Researcher: The target is rubrerythrin from Acidobacteriaceae: MNEQTIKNLSTAMHGEAFAYAKYLLFAEHARQNGNTKVADLFESTAKTERFEHFSEEAQLAGLVGSDSDNLKDAIEGESYETETMYREFAQQAKQAGDLEAAKRFEEIRLDEAKHRDAFNAVLNELKK

The starting design is an 83-residue minibinder: DMTPAERAALVARERRNLAEAERRFGDRGSPRFNLFRVQFKEAIEAAEAVVARPGDFTPSERRIIMGGLQLQGRRFQRVVAQE

Modelled complex:
Amino acid sequence: MNEQTIKNLSTAMHGEAFAYAKYLLFAEHARQNGNTKVADLFESTAKTERFEHFSEEAQLAGLVGSDSDNLKDAIEGESYETETMYREFAQQAKQAGDLEAAKRFEEIRLDEAKHRDAFNAVLNELKK
Amino acid sequence: DMTPAERAALVARERRNLAEAERRFGDRGSPRFNLFRVQFKEAIEAAEAVVARPGDFTPSERRIIMGGLQLQGRRFQRVVAQE
């Protein structure tokens, strides 16, 4: 596969994943406003993004490996999020005076550590 | 926290790792190999900018970028081993 096609595939997958989560939020808002037609459209579009577009793109990209490989990949990602990314985000927000965001980043950081530990425990059981 | 020399050494090592894998598999690697190769290459490029112009980044930004390189390097090494 051409390198530019691989880059475009990665970009598309990130966009589809973000749009999926975003459209579900838009649907929730529209339902709270009583705009059921708007809500239904966002929900159906979100399903297409996740269960058609993203799934097809992920298959082409080979995103999904073995259970063991996927667990290792998740552990590495959660470790980076816990040890570096969310810690730095919380510190940056605090230094900027954005205290609510700083607190939220720290709370998420602690949750990512729990995810890391849970994935690692399951990986260790899988290897038995 | 990494020193400037440690950042440069890490980037140089990871660039060599990328070049070696590209020589072994080239454009004929599996889709999975190529996905992680592109992600790893992007992380290397970001870290190279930190090495070349560290003053363009805050200390926090440098840590985020260098940590991202380490993450993508570990992911790529695992995919190479399975290739």
């Amino acid at each position: 596969m051409n390198e530019q096609t691989i880059k475009n595939l990665s970009t598309a997958m990130h966009g589809e994943a973000f749009a999926y989560a975003k459209y579900l939020l838009f649907a929730e808002h529209a339902r709270q406003n009583g705009n059921t037609k708007v809500a239904d459209l966002f929900e159906s579009t979100a399903k297409t993004e996740r269960f058609e577009h993203f799934s097809e793109e992920a298959q082409l990209a080979g995103l999904v490996g073995s259970d063991s490989d996927n667990l290792k990949d998740a552990i590495e990602g959660e470790s980076y999020e816990t040890e570096t990314m969310y810690r730095e985000f919380a510190q940056q927000a605090k230094q900027a005076g954005d205290l609510e965001a700083a607190k939220r980043f720290e709370e998420i950081r602690l949750d990512e550590a729990k995810h890391r530990d849970a994935f690692n425990a399951v990986l260790n059981e899988l290897k038995k | 926290d990494m020193t400037p020399a440690e950042r440069a050494a890490l980037v140089a090592r990871e660039r060599r790792n990328l070049a070696e894998a590209e020589r072994r598999f080239g454009d004929r690697g599996s889709p999975r190999f190529n996905l992680f190769r592109v992600q790893f290459k992007e992380a290397i490029e970001a870290a190279e900018a930190v090495v070349a112009r560290p003053g363009d980044f805050t200390p926090s930004e440098r840590r985020i970028i260098m940590g991202g390189l380490q993450l993508q390097g570990r992911r790529f090494q695992r995919v190479v081993a399975q290739e």

Where do they meet?

Modeller: Binder helix 2 lies against target Glu3, Ile6, Lys7, Met13 and the stretch from Ala61 to Leu63. Binder helix 3 follows a target helix bearing acidic Asp73, Glu76 and Glu88 and aromatic Tyr80 and Phe89. All structures and binding outcomes here are computed, not measured. Each step starts from the incumbent, the best design so far.

Researcher: What does I64A do, in binder helix 3?

Modeller: Predicted binding is weaker. Alanine keeps the backbone hydrogen bond to target Tyr80 but loses isoleucine's packing against Glu88 and Phe89, probably because a methyl group cannot reach them.

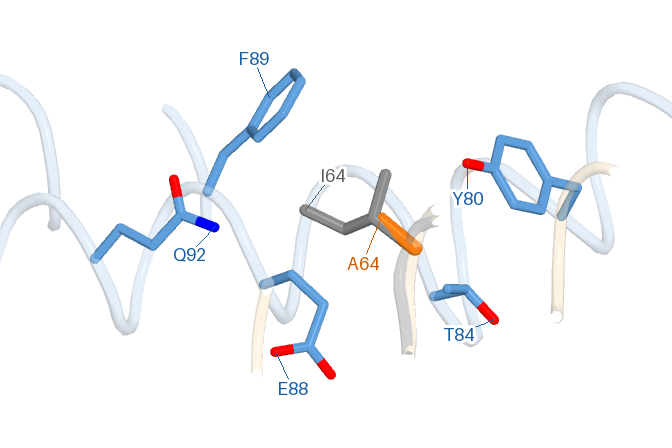
I64A near target Tyr80, Glu88 and Phe89, with the old side chain gray, the new one orange and target residues blue. Dashes in these pictures mark polar contacts in a single prediction; some don't hold up in repeat predictions, and the text doesn't count them.

Researcher: And I64L with R74S and R78E?

Modeller: Predicted affinity falls. Leu64 keeps the old contacts and adds target Met85, while Ser74 rests against target Glu76. Position 78 trades a salt bridge with target Glu76 for one with Lys72, and helix 2 loses contacts with target Ala61. No single change can be blamed.

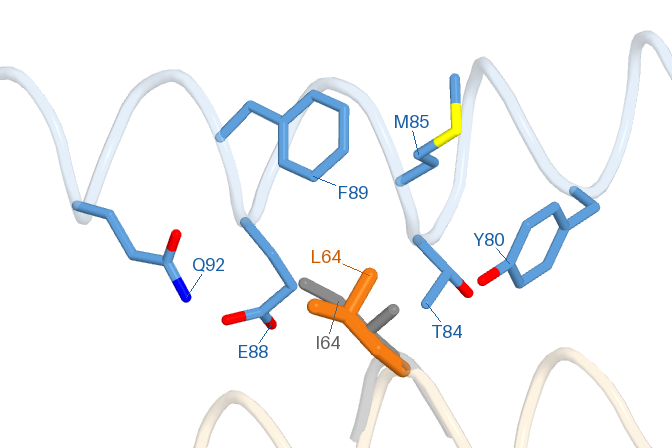
I64L beside target Met85, Glu88 and Phe89.

Researcher: What about P31N, in helix 2?

Modeller: The design is more likely to bind, by the model, and becomes the incumbent. Asparagine still touches target Ala61 and adds a hydrogen bond to the Leu60 backbone. Proline has no donor for such a bond, which plausibly explains the gain.

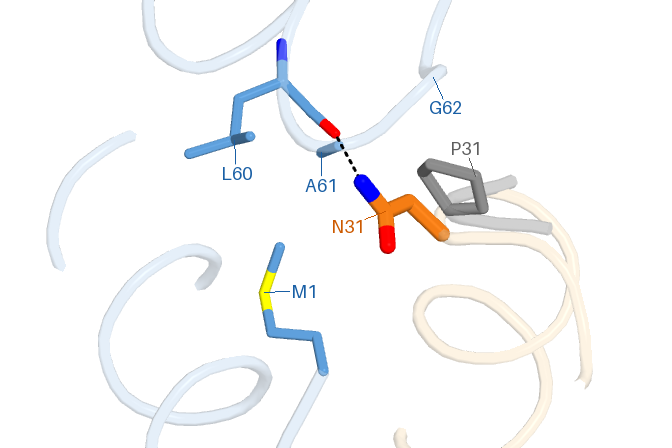
P31N beside target Leu60 and Ala61.

Researcher: How do L35P, S60T and R63L fare?

Modeller: Predicted binding is far weaker, and there is no reliable pose to inspect. Previously, Leu35 lay against target Met13 and Leu63, Ser60 hydrogen-bonded to target Glu88 and Gln92, and Arg63 paired with that glutamate. Proline may disrupt helix 2, and leucine cannot form a salt bridge, but their effects are not separated.

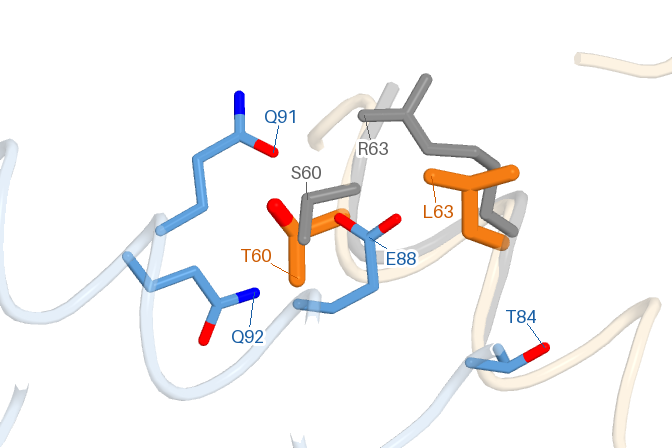
R63L and S60T laid onto the earlier design's pose, near target Glu88 and Gln92.

Researcher: What follows from N34G, E61Q and I64V?

Modeller: Predicted affinity rises, and all three are kept. Val64, branched like isoleucine, retains its contacts. Gly34 largely gives up target Ile6, and position 61 still only grazes target Gln92. Binder Leu35 and Leu71 pick up target Ser10 and Gly77 respectively, while binder Arg37 loses its salt bridge to target Glu3. These mixed shifts don't clearly explain the gain.

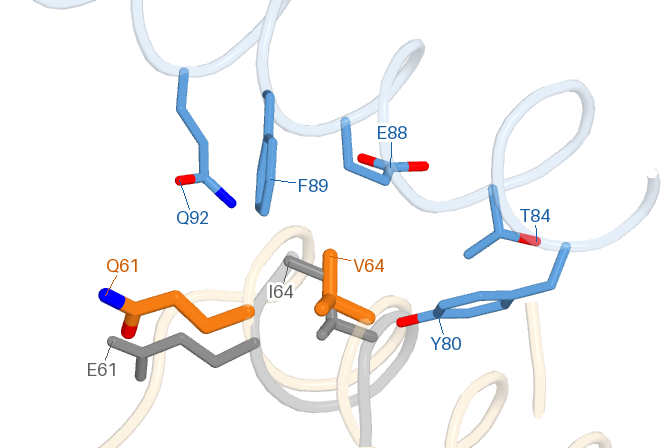
I64V and E61Q near target Glu88, Phe89 and Gln92.

Researcher: Suppose the step is V64N?

Modeller: The design is less likely to bind, by the model. The backbone bond to target Tyr80 and the packing against Glu88 survive, but the Phe89 contact goes. A polar amide probably suits that ring less well than valine does.

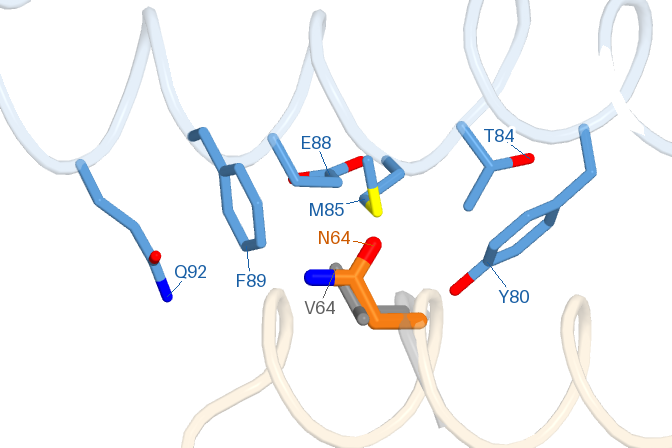
V64N facing target Tyr80, Glu88 and Phe89.

Researcher: And L71A, further along helix 3?

Modeller: That weakens predicted binding. Leucine spans target Glu76, Gly77 and Tyr80, whereas alanine misses Gly77. Glycine leaves a hollow on a helix surface, and the larger side chain likely fills it.

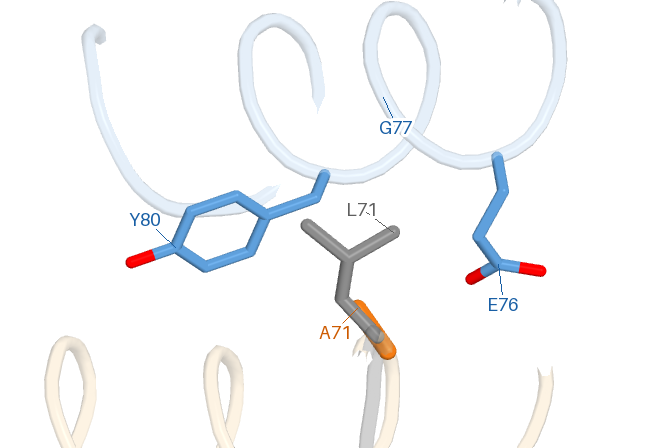
L71A opposite target Glu76, Gly77 and Tyr80.

Researcher: What of K41R, G68L and R75N together?

Modeller: Predicted affinity falls sharply. Arg41 preserves the salt bridge to target Glu3, and Leu68 gains packing against target Tyr80. Asn75, however, touches target Glu76 in place of arginine's salt bridge, backbone hydrogen bond and packing with Asp73. Binder Arg78 also loses its bridge to target Glu76. The lost charge pairs are plausible causes, although binder Arg74 forms a new one.

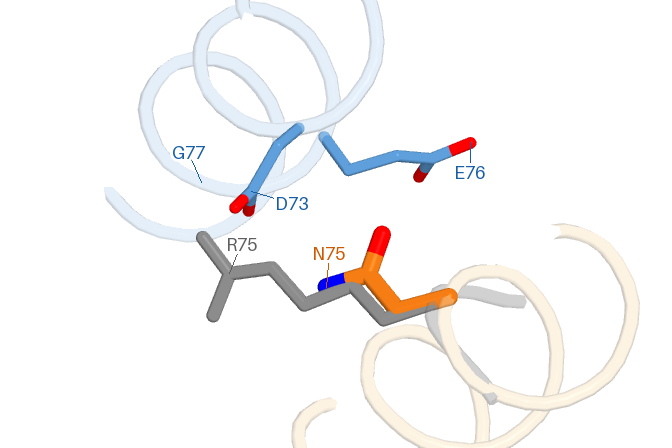
R75N near target Asp73 and Glu76.

Researcher: How about R63V, R74M and R78E?

Modeller: By the model, this design is far less likely to bind. Val63 touches target Glu88 without the salt bridge, and position 74 remains marginal. Glu78 puts a negative charge beside target Glu76, arginine's former partner. Removing positive charge opposite this acidic helix probably hurts.

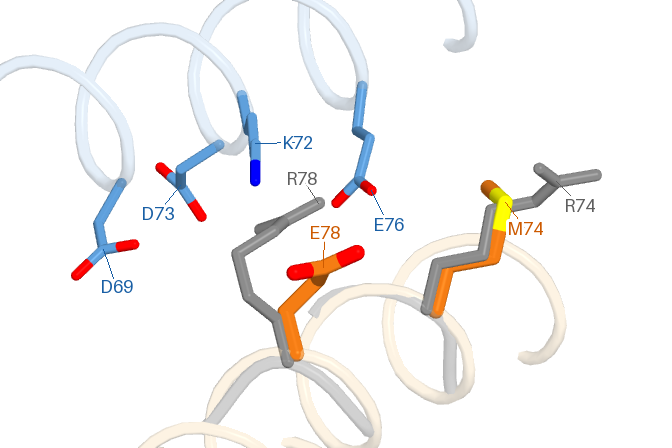
R78E and R74M near target Lys72, Asp73 and Glu76.

Researcher: What does S60A do alone?

Modeller: Predicted binding weakens. Alanine sits against target Glu88 and Gln92 but lacks the hydroxyl that hydrogen-bonded to both, suggesting those bonds matter. Binder Val64 also slips off target Phe89.

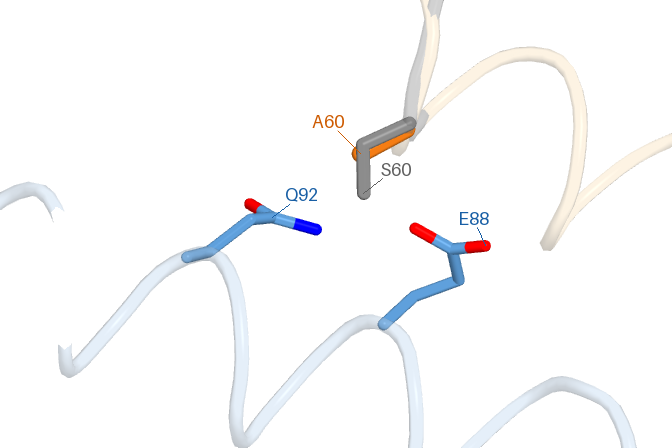
S60A beside target Glu88 and Gln92.

Researcher: And G34K, Q39E and G68K?

Modeller: Predicted binding is stronger, so this becomes the incumbent. Each position had hardly reached the target. Now Lys34 hydrogen-bonds to the target Met1 backbone and lies against Ile6, Glu39 hydrogen-bonds to target Ser10, and Lys68 rests on target Tyr80. Binder Asn31 and Leu35 gain contacts too. Any of the three changes may contribute.

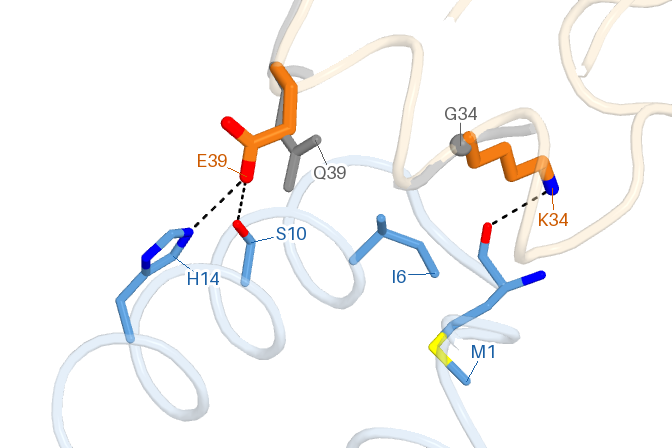
G34K and Q39E near target Met1, Ile6 and Ser10.

Researcher: What happens with G67L?

Modeller: Predicted affinity drops. Glycine only brushed target Tyr80, while leucine packs against both Tyr80 and Thr84, so the contacts don't explain the loss.

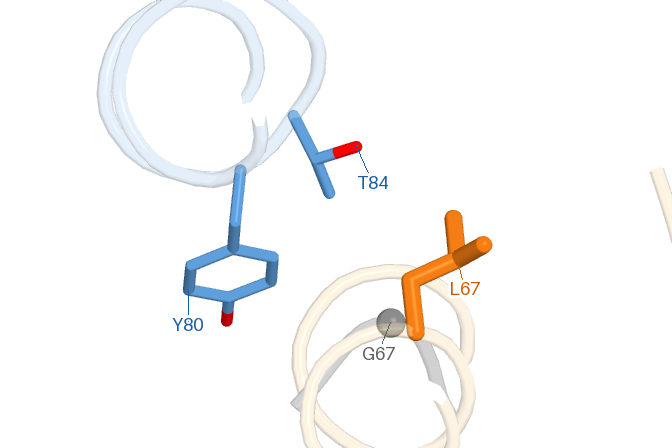
G67L beside target Tyr80 and Thr84.

Researcher: What about S30T, K68H and R75Q?

Modeller: Predicted binding is much weaker. Binder loop position 30 has no lasting target contact either way, and His68 still meets target Tyr80. Gln75 hydrogen-bonds to target Asp73 but loses the salt bridge and packing, suggesting that a neutral amide is a poor substitute, though the change is not isolated.

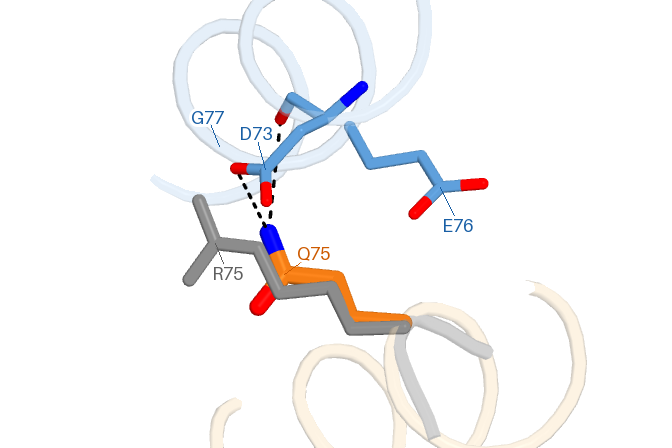
R75Q near target Asp73 and Glu76.

Researcher: And R32Q, R37E and R75K?

Modeller: There is a large fall in predicted affinity. Gln32 keeps the bonds to the target backbone at Ala61 and Gly62 but loses the one at Leu63. Glu37 gives up a faint contact with target Glu3. Lys75 keeps the salt bridge to target Asp73 without the backbone bond. Arginine's multiple hydrogen-bond donors may matter at both 32 and 75.

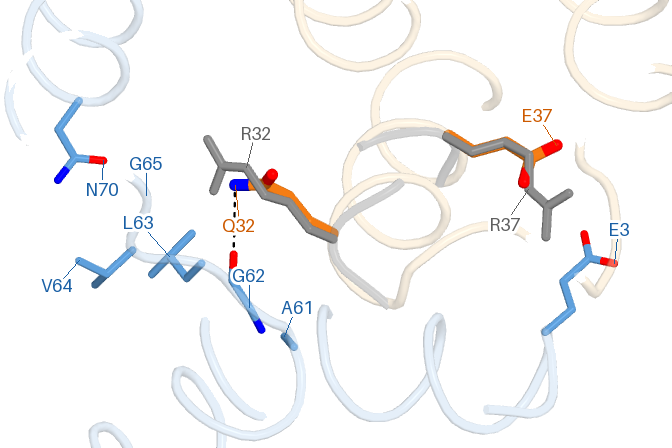
R32Q and R37E with target Glu3, Ala61, Gly62 and Leu63.

Researcher: How does the step with N31V, R63Y and L71I turn out?

Modeller: It is far less likely to bind, by the model, which cannot place the binder with confidence. Valine lacks the amide that bonded to the target backbone at Met1 and Leu60, tyrosine lacks the charge for target Glu88, and isoleucine may fit differently over target Gly77. These are inferences from the old contacts only.

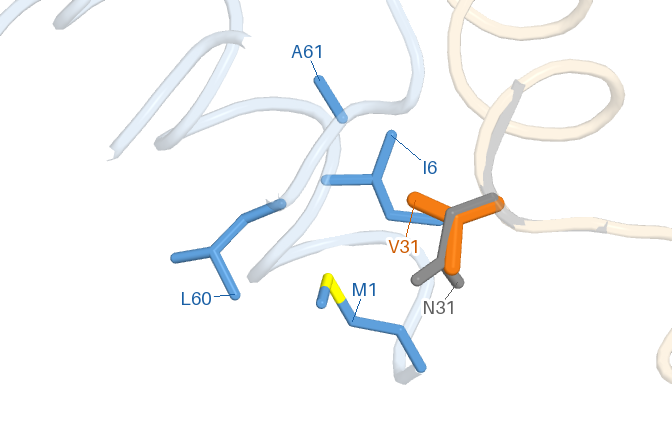
N31V with target Met1, Leu60 and Ala61.

Researcher: What do R32K, R63L and R78E give?

Modeller: Weaker predicted binding. Lys32 loses the hydrogen bonds to target Gly62 and Leu63, and binder Leu63 loses the bridge to target Glu88. Glu78 replaces bridges to target Asp73 and Glu76 with likely repulsion from the latter. Binder Leu35 also sheds packing, and a new bridge from binder Arg74 to target Glu76 apparently doesn't compensate.

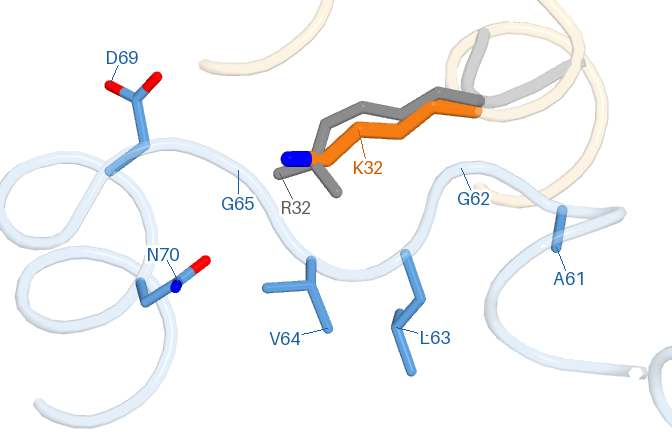
R32K beside target Ala61, Gly62 and Leu63.

Researcher: And K34L, R37A and K68G?

Modeller: Predicted affinity falls. Leu34 lies against target Met1 and Ile6, but neither it nor binder Asn31 now bonds to the Met1 backbone. Gly68 nearly loses target Tyr80, while Ala37 removes only a glancing contact with target Glu3. The losses around 34 and 68 seem the likelier causes.

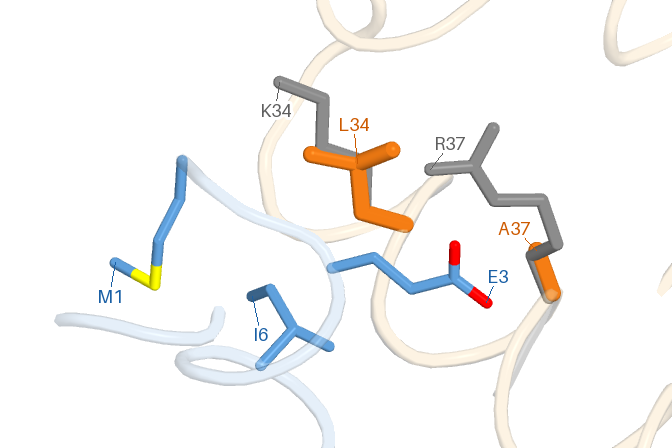
K34L and R37A near target Met1, Glu3 and Ile6.

Researcher: Which design is best overall?

Modeller: The incumbent, carrying P31N, N34K, Q39E, E61Q, I64V and G68K relative to the start. Its predicted binding is far stronger than the starting design's, and its interface is modelled with confidence. Its sequence is: DMTPAERAALVARERRNLAEAERRFGDRGSNRFKLFRVEFKEAIEAAEAVVARPGDFTPSQRRVIMGKLQLQGRRFQRVVAQE

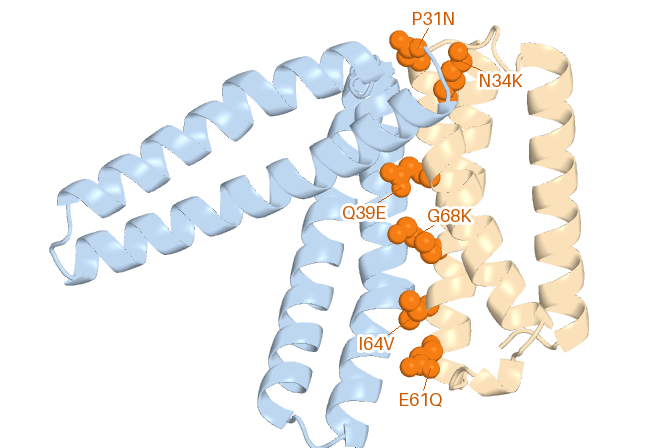
The final complex, with the target pale blue, the binder pale orange and side chains that differ from the start as orange spheres.

Researcher: What does this target want from a binder?

Modeller: Single changes give the clearest evidence. The predictions favor asparagine at binder position 31 for bonding to the target backbone, a hydroxyl at 60 for target Glu88 and Gln92, valine or isoleucine at 64 against target Phe89, and leucine at 71 over target Gly77.

Less certainly, from combined changes, they favor arginines at 63, 75 and 78 along the acidic target helix, arginine at 32 for the target loop backbone, and leucine at 35 for nonpolar packing. Binder Lys34, Glu39 and Lys68 are favored as a group.

They disfavor alanine at 60, 64 or 71, asparagine at 64 and leucine at 67, and probably also proline at 35 and a negative charge facing target Glu76.